The starting design is a 66-residue minibinder that lays two helices against a DUF2849 domain-containing protein from Alphaproteobacteria.

Target sequence: MAKKLKGDFFYLTANDLKTGSVVYYCNKKWSRQLSQAIKISREELDKYEKIAENYERNCHIISHFFVELDEIGNIRKIRDKIRQTGITFKL

Starting design: SREDKEELYEDVKEMKAKAKILFAKEMKAAKAKGGKEGEAEIKQLKKGYKNFKAYFKSLEKNADAL

Co-folded model of the target and the binder:
């Protein structure tokens, strides 16, 4: 990835392999509830990248990435908002 | 916008490629495991892959609306 992440805070997200649902990293678990996502600082990105890589290597999740947040904590990009709202996750 | 649409389609293409590889790998491992445990994993993987296909269609539909 050549693009630089914007902002000071991020969520770590992926899709749960078994359900297809969009999930967000909590402390040592993944939740479908955005309200439970930990807010990751820019200084912590490397740490959580390694954590996510391990979960993906173990086939728990797929396609992890960091969601850029705006100044009030909302998801910044429309691409990320759409990915969050894809309809079929809970089947 | 055109740029948002293109980014979303590239996202979906990349996810499809990753999902295909990952599900094939996990299916092979589940089949090799065998027994009740392997059968349960196969069922779960088939369900999961079906869900991903539906998710990709939903994303493509939303991208088309951009």
């Amino acid at each position: 990835m050549a693009k630089k992440l914007k902002g000071d805070f991020f969520y770590l997200t992926a899709n749960d392999l078994k359900t297809g649902s969009v999930v967000y990293y909590c402390n040592k678990k993944w939740s479908r509830q955005l309200s439970q996502a930990i807010k990751i600082s820019r200084e912590e990105l490397d740490k959580y990248e390694k954590i996510a890589e391990n979960y993906e290597r173990n086939c728990h999740i797929i396609s992890h990435f960091f969601v850029e947040l705006d100044e009030i904590g909302n998801i910044r990009k429309i691409r990320d908002k759409i990915r969050q709202t894809g309809i079929t996750f809970k089947l | 916008s055109r740029e948002d649409k293109e980014e979303l389609y590239e996202d979906v293409k990349e996810m499809k490629a990753k999902a295909k590889i990952l599900f094939a790998k996990e299916m092979k491992a589940a089949k090799a495991k065998g027994g009740k445990e392997g059968e349960a994993e196969i069922k779960q993987l088939k369900k999961g892959y079906k869900n991903f296909k539906a998710y990709f269609k939903s994303l493509e539909k939303n991208a088309d609306a951009l």

Every structure and every shift in binding described here comes from computation, and none has been checked by experiment.

On the binder's first helix, Asp11 forms salt bridges with target Arg79 and Arg83, while Leu22 and Phe23 meet a largely nonpolar patch made of target Leu17, Cys59 and Ile62. The second helix sets Asn51 and Phe52 against the target's Asn15–Gly20 segment, with Tyr55 close by. Binder Leu8, Leu59, Asn62 and Leu66 gather around target Ile82. Each step alters the incumbent, the best design so far, and is judged against it.

## Step 1: Phe23Ile

Binder Phe23, on the first helix, rests on target Leu17. With isoleucine there, predicted affinity increases, and the variant becomes the incumbent. Ile23 keeps the Leu17 contact, binder Gln44 gains a hydrogen bond to the backbone of target Lys18, and binder Leu59 reaches target Arg83. The smaller side chain may let the helices settle better.

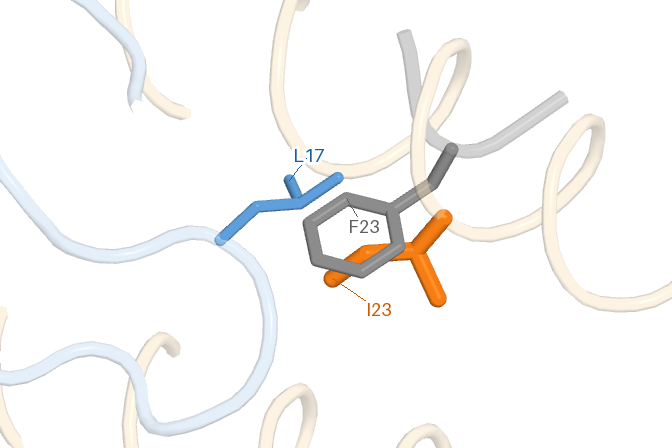
Phe23Ile beside target Leu17, with the old side chain gray, the new one orange and the target blue. Throughout, dashed lines are the polar contacts of just the one model drawn; only those that persist from model to model count as bonds in the text.

## Step 2: Leu59Trp

On the second helix, binder Leu59 lies against target Ile82 and Arg83. Computed binding goes down sharply with tryptophan. The variant has no reliable docked position, so I can only suspect that the indole is too large for this space.

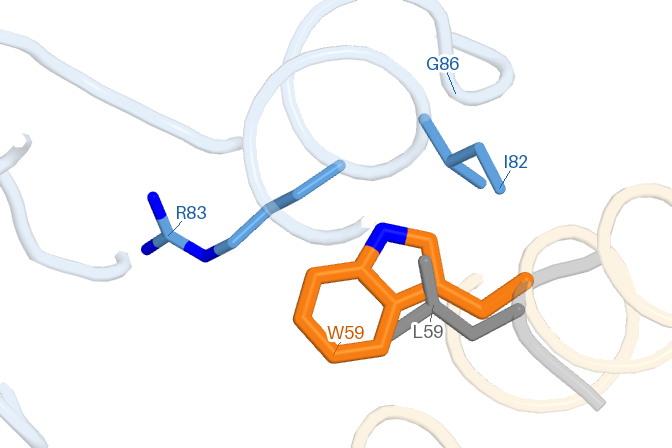
Leu59Trp with target Ile82, Arg83 and Gly86.

## Step 3: Lys18His + Asn62Phe

In the incumbent, binder Lys18 forms a salt bridge with target Glu56, and binder Asn62 touches target Ile82. Swapping both brings a large decrease in predicted affinity and leaves the binder's placement uncertain. Losing the charge pair or crowding Ile82 could each be responsible.

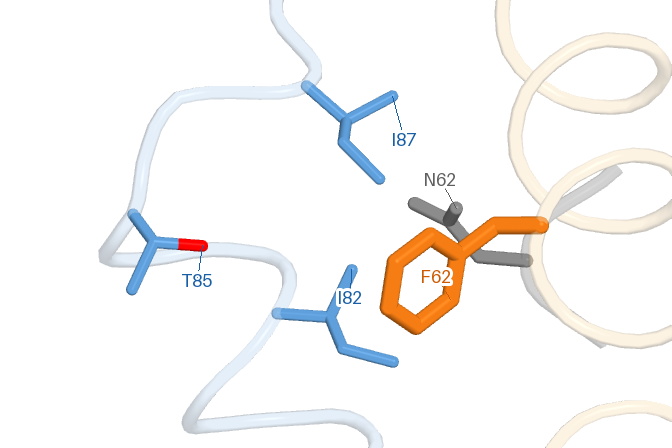
Asn62Phe near target Ile82, Thr85 and Ile87.

## Step 4: Asp4Ile + Phe52His

Binder Asp4 sits on target Ile78, while binder Phe52 contacts target Asn15, Asp16, Leu17, Gly20 and Ile62. Computed binding goes up, and both swaps are carried forward.

His52 still fits against Leu17, Gly20 and Ile62, and it hydrogen-bonds to the backbone of Asp16 and Leu17, which a phenyl ring cannot do. Ile4 covers target Arg79 as well as Ile78. Both changes make chemical sense, a polar ring for exposed backbone and a hydrocarbon for a nonpolar neighbor, but this step cannot divide the credit.

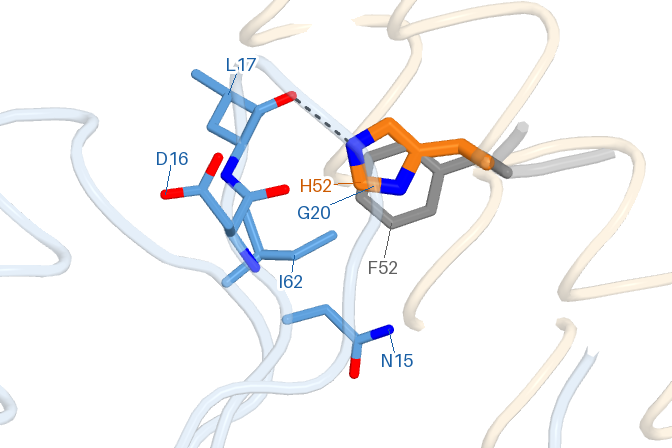
Phe52His among target Asn15, Asp16, Leu17, Gly20 and Ile62.

## Step 5: Leu22Trp + Tyr55Gln

Binder Leu22 touches target Leu17. Binder Tyr55 nestles among target Asn15, Val22 and Gly86 and hydrogen-bonds to the backbone of Arg83. Predicted affinity decreases steeply with this pair, and no dependable complex emerges. Removing a well-seated ring is a plausible cause, though the bulk of tryptophan may also contribute.

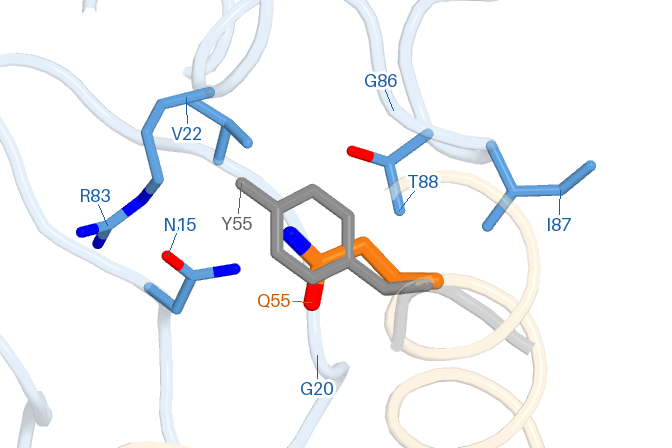
Tyr55Gln, laid onto the earlier design's pose, near target Asn15, Val22, Arg83 and Gly86.

## Step 6: Gln44Asp + Asn51Gly

Binder Gln44 leans on target Lys18, and binder Asn51 hydrogen-bonds to the backbone of target Thr19. Shortening both sends computed binding down. Asp44 only grazes Lys18, despite their opposite charges, and Gly51 loses the hydrogen bond. Glycine may also loosen the helix, although neither swap is tested alone.

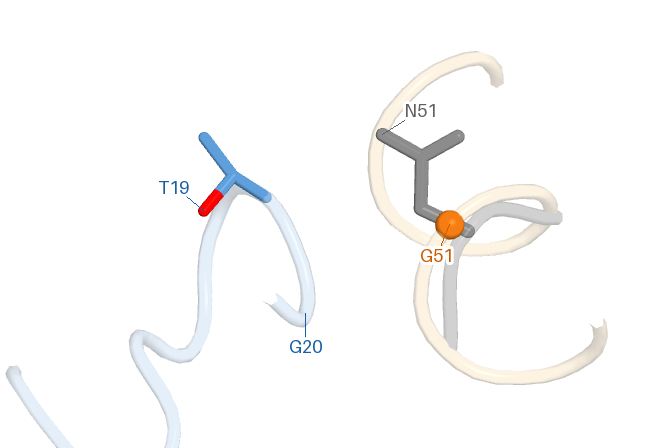
Asn51Gly beside target Thr19 and Gly20.

## Step 7: Ala19Leu

Binder Ala19 hardly reaches target Ile62. Leucine leaves predicted affinity essentially unchanged, so the incumbent stays. Binder Leu19 and Leu22 both now contact Ile62, but extra coverage of that residue seems to be worth little.

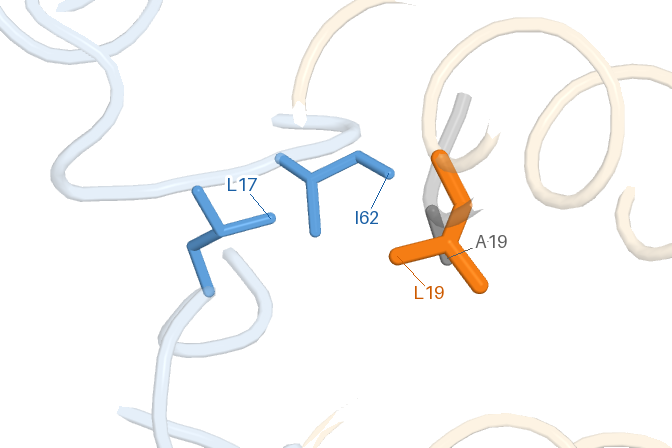
Ala19Leu with target Leu17 and Ile62.

## Step 8: Gly48Asn + His52Asn

Binder Gly48 skims target Lys18, Thr19 and Gly20, and binder His52, a turn along, bonds to the backbone of target Asp16 and Leu17. With asparagine at both, computed binding goes down a long way. Asn48 presses on target Lys18, Asn52 keeps only the Leu17 hydrogen bond, and binder Asn51 loses its bond to Thr19. The hold on this loop appears to suffer in several places.

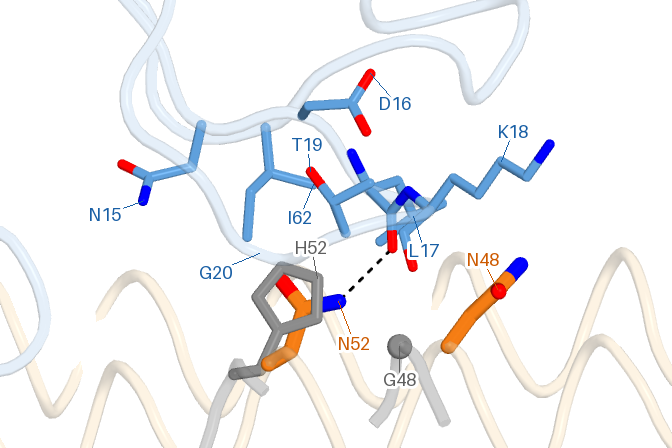
Gly48Asn + His52Asn along target Asn15–Gly20 and Ile62.

## Step 9: Asn62Glu

Binder Asn62 now lies at the fringe of target Ile82 and Thr85. Computed binding holds level with glutamate, and the swap is not kept. Glu62 reaches Ile82 while binder Ser58 slips off target Ile87, perhaps an even trade.

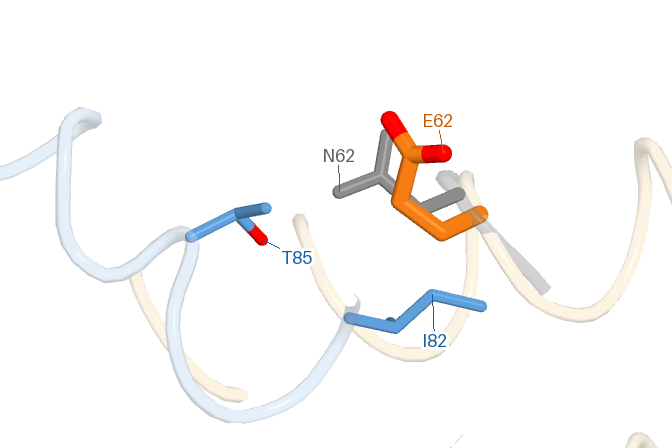
Asn62Glu next to target Ile82 and Thr85.

## Step 10: Glu7Asp + His52Arg

Binder Glu7 brushes target Arg79, and binder His52 holds the backbone of target Asp16 and Leu17. The result is a large decrease in predicted affinity.

The contacts do not explain it well. Arg52 keeps histidine's partners and adds a hydrogen bond to target Asn15, Asp7 touches Arg79, and the only loss is between binder Tyr55 and Asn15. Confining a long, charged side chain may be costly, but Asp7 cannot be cleared.

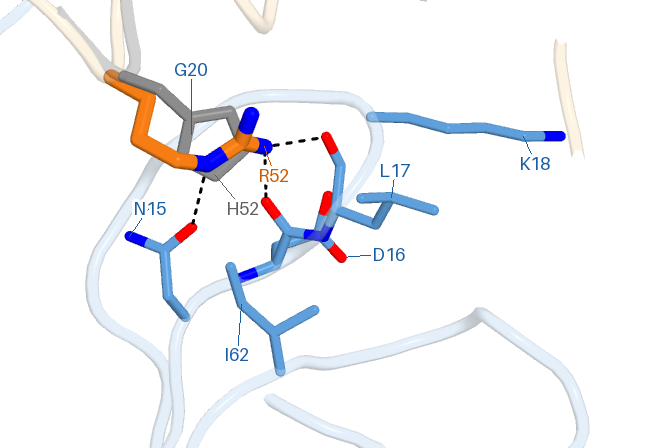
His52Arg with target Asn15, Asp16, Leu17, Gly20 and Ile62.

## Step 11: Gly48Asn

Here binder Gly48, in glancing contact with the target's Lys18–Gly20 turn, changes alone. Computed binding goes down heavily. Asn48 meets target Lys18, but binder Gln44 loses that residue and binder Ile23 leaves target Leu17. A side chain here probably wedges the helix away from the loop, which could account for much of step 8.

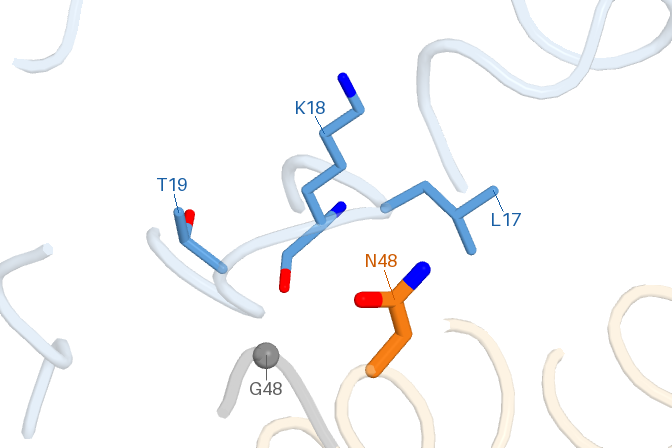
Gly48Asn facing target Leu17, Lys18 and Thr19.

## Step 12: Leu22Val + Gln44Arg

Binder Leu22 and Gln44 rest on target Leu17 and Lys18, respectively. Predicted affinity stays about where it was, and neither swap is retained. Val22 touches target Leu17, Cys59 and Ile62, whereas Arg44 has little contact with the like-charged Lys18. The effects may cancel, or both may be small.

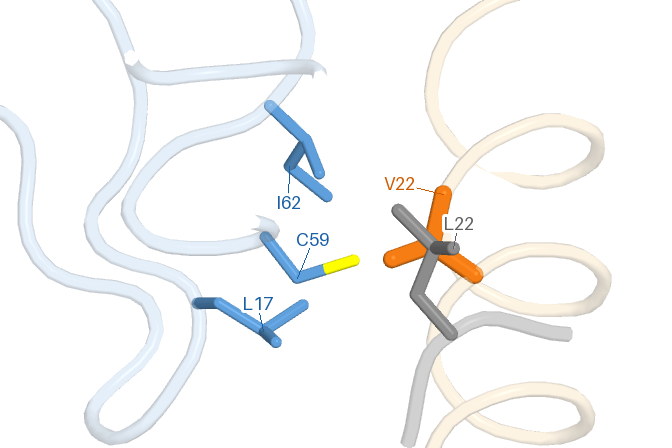
Leu22Val against target Leu17, Cys59 and Ile62.

## Step 13: Met15Tyr + His52Arg

Binder Met15 lies on target Ser63 and Arg83, and binder His52 sits against target Leu17, Gly20 and Ile62. Predicted affinity decreases greatly, and the binder cannot be placed with confidence. Arg52 is shared with step 10, which casts suspicion on it, though a rigid tyrosine could also fit poorly in place of flexible methionine.

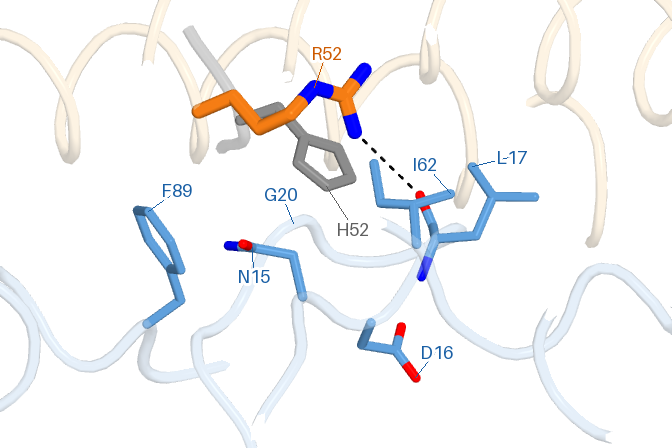
His52Arg near target Asn15, Asp16, Leu17, Gly20, Ile62 and Phe89.

## Step 14: Gly48Thr + Leu66Tyr

Binder Gly48 lies just off the target's Lys18 turn, and the binder's last residue, Leu66, touches target Ile82. Together the swaps take computed binding far down. Tyr66 keeps the Ile82 contact, and Thr48 meets target Leu17 and Lys18, even bonding to the latter's backbone. Yet binder Ile23 and Gln44 lose their partners, just as with Asn48. That points toward crowding at position 48, without excluding a cost from Tyr66.

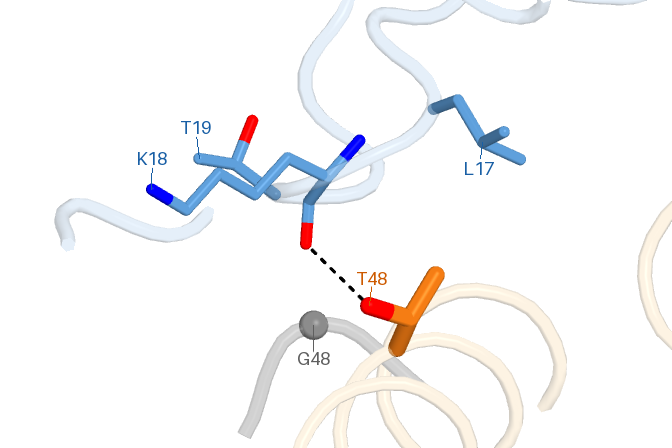
Gly48Thr beside target Leu17, Lys18 and Thr19.

## Step 15: Ser58Asp

Binder Ser58 contacts target Ile87. Aspartate makes no appreciable difference to computed binding, and serine stays. Asp58 shifts to target Thr88 and hydrogen-bonds to its backbone, suggesting that this loop accepts either small polar residue.

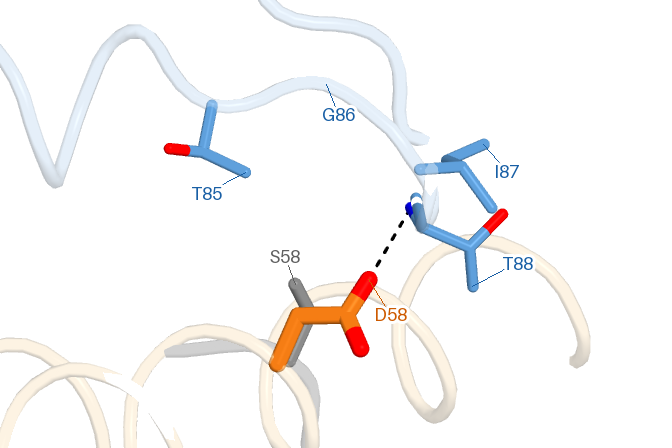
Ser58Asp along target Thr85, Gly86, Ile87 and Thr88.

## Step 16: Leu22Lys

Binder Leu22 has target Leu17 as its one clear partner. Predicted affinity increases with lysine, giving a new incumbent. Lys22 stretches across target Leu17, Ile62, Cys59 and Glu56, and hydrogen-bonds to the Glu56 backbone. Its methylenes can cover the nonpolar patch while its amine reaches a polar rim. Since valine touched the same patch without a gain, albeit alongside another swap, the reach to Glu56 is the likelier benefit.

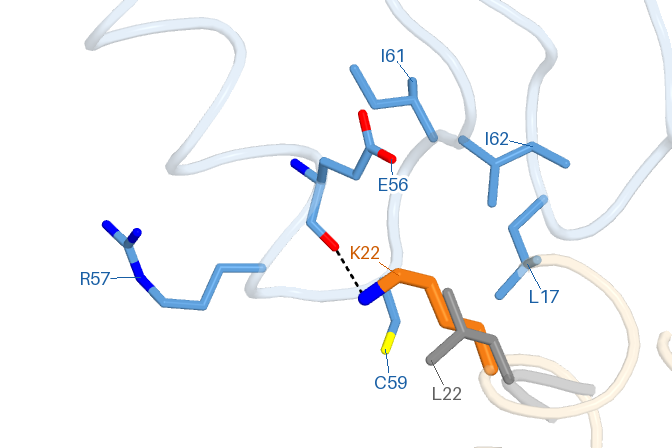
Leu22Lys with target Leu17, Glu56, Cys59 and Ile62.

## Step 17: Ala19Val

Binder Ala19 makes only faint contact with target Ile62. With valine, predicted affinity is much the same, so alanine remains. Val19 gains Ile62 as binder Lys18 loses it. As with leucine, more hydrocarbon here seems to add little.

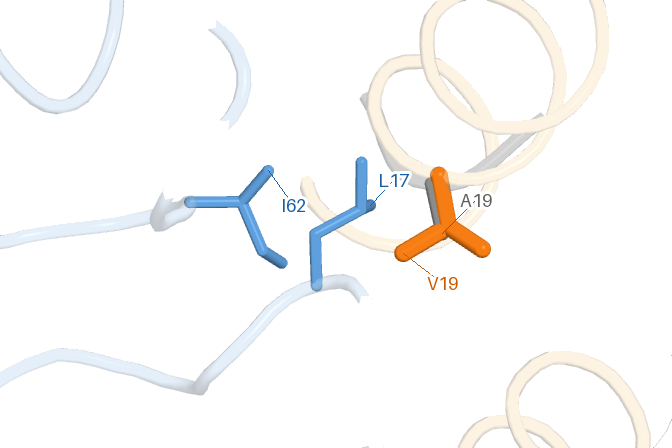
Ala19Val near target Leu17 and Ile62.

## Step 18: His52Asn

Binder His52 bonds to the backbone of target Asp16 and Leu17 while its ring lies on Leu17, Gly20 and Ile62. Computed binding goes down with asparagine, and histidine is retained. Asn52 preserves the Leu17 hydrogen bond but gives up the other bond and the ring's packing. Polarity alone is apparently not enough without the shape to fill the site.

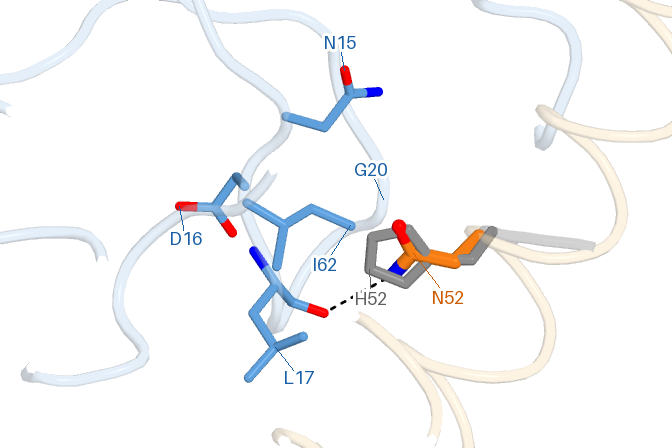
His52Asn among target Asn15, Asp16, Leu17, Gly20 and Ile62.

## What the target wants

The best design of the series carries Asp4Ile + Leu22Lys + Phe23Ile + Phe52His. Its predicted affinity is far above that of the start, and its interface is modelled with confidence.

Final design: SREIKEELYEDVKEMKAKAKIKIAKEMKAAKAKGGKEGEAEIKQLKKGYKNHKAYFKSLEKNADAL

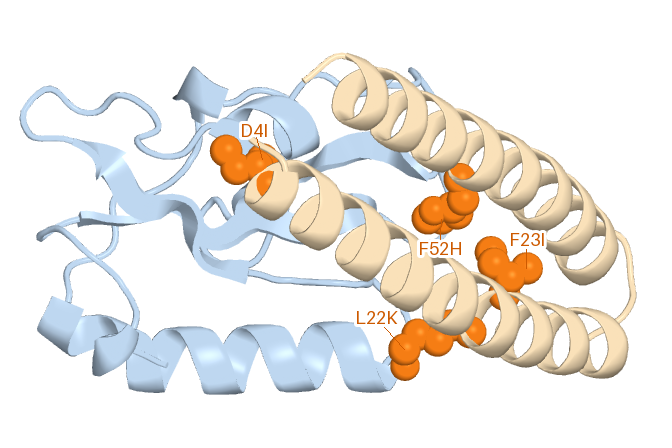
The final complex, with the target pale blue, the binder pale orange and side chains that differ from the start as orange spheres.

Around the target's Asn15–Gly20 segment, the predictions favor a close approach with hydrogen bonds to the backbone. On the binder, that means histidine at 52 for both bonding and packing, glycine at 48 to leave room, and probably asparagine at 51. Over target Leu17, they prefer isoleucine to phenylalanine at binder position 23, and lysine at 22, long enough to reach target Glu56.

Along the target's Ile78–Arg83 helix, the favored design has a nonpolar face of binder Ile4, Leu8, Met15, Leu59 and Leu66. Binder Asp11 pairs with both target arginines, and Tyr55 spans from target Val22 to the Arg83 backbone. Apart from Leu59, support for these comes from modelled contacts or paired swaps.

The predictions argue against tryptophan at binder position 59 and asparagine at 48 or 52. Less directly, they discourage threonine at 48, arginine at 52, and giving up Tyr55 or the binder's Lys18 salt bridge. Positions 19, 58 and 62 tolerate modest swaps, but their new contacts bring no computed gain.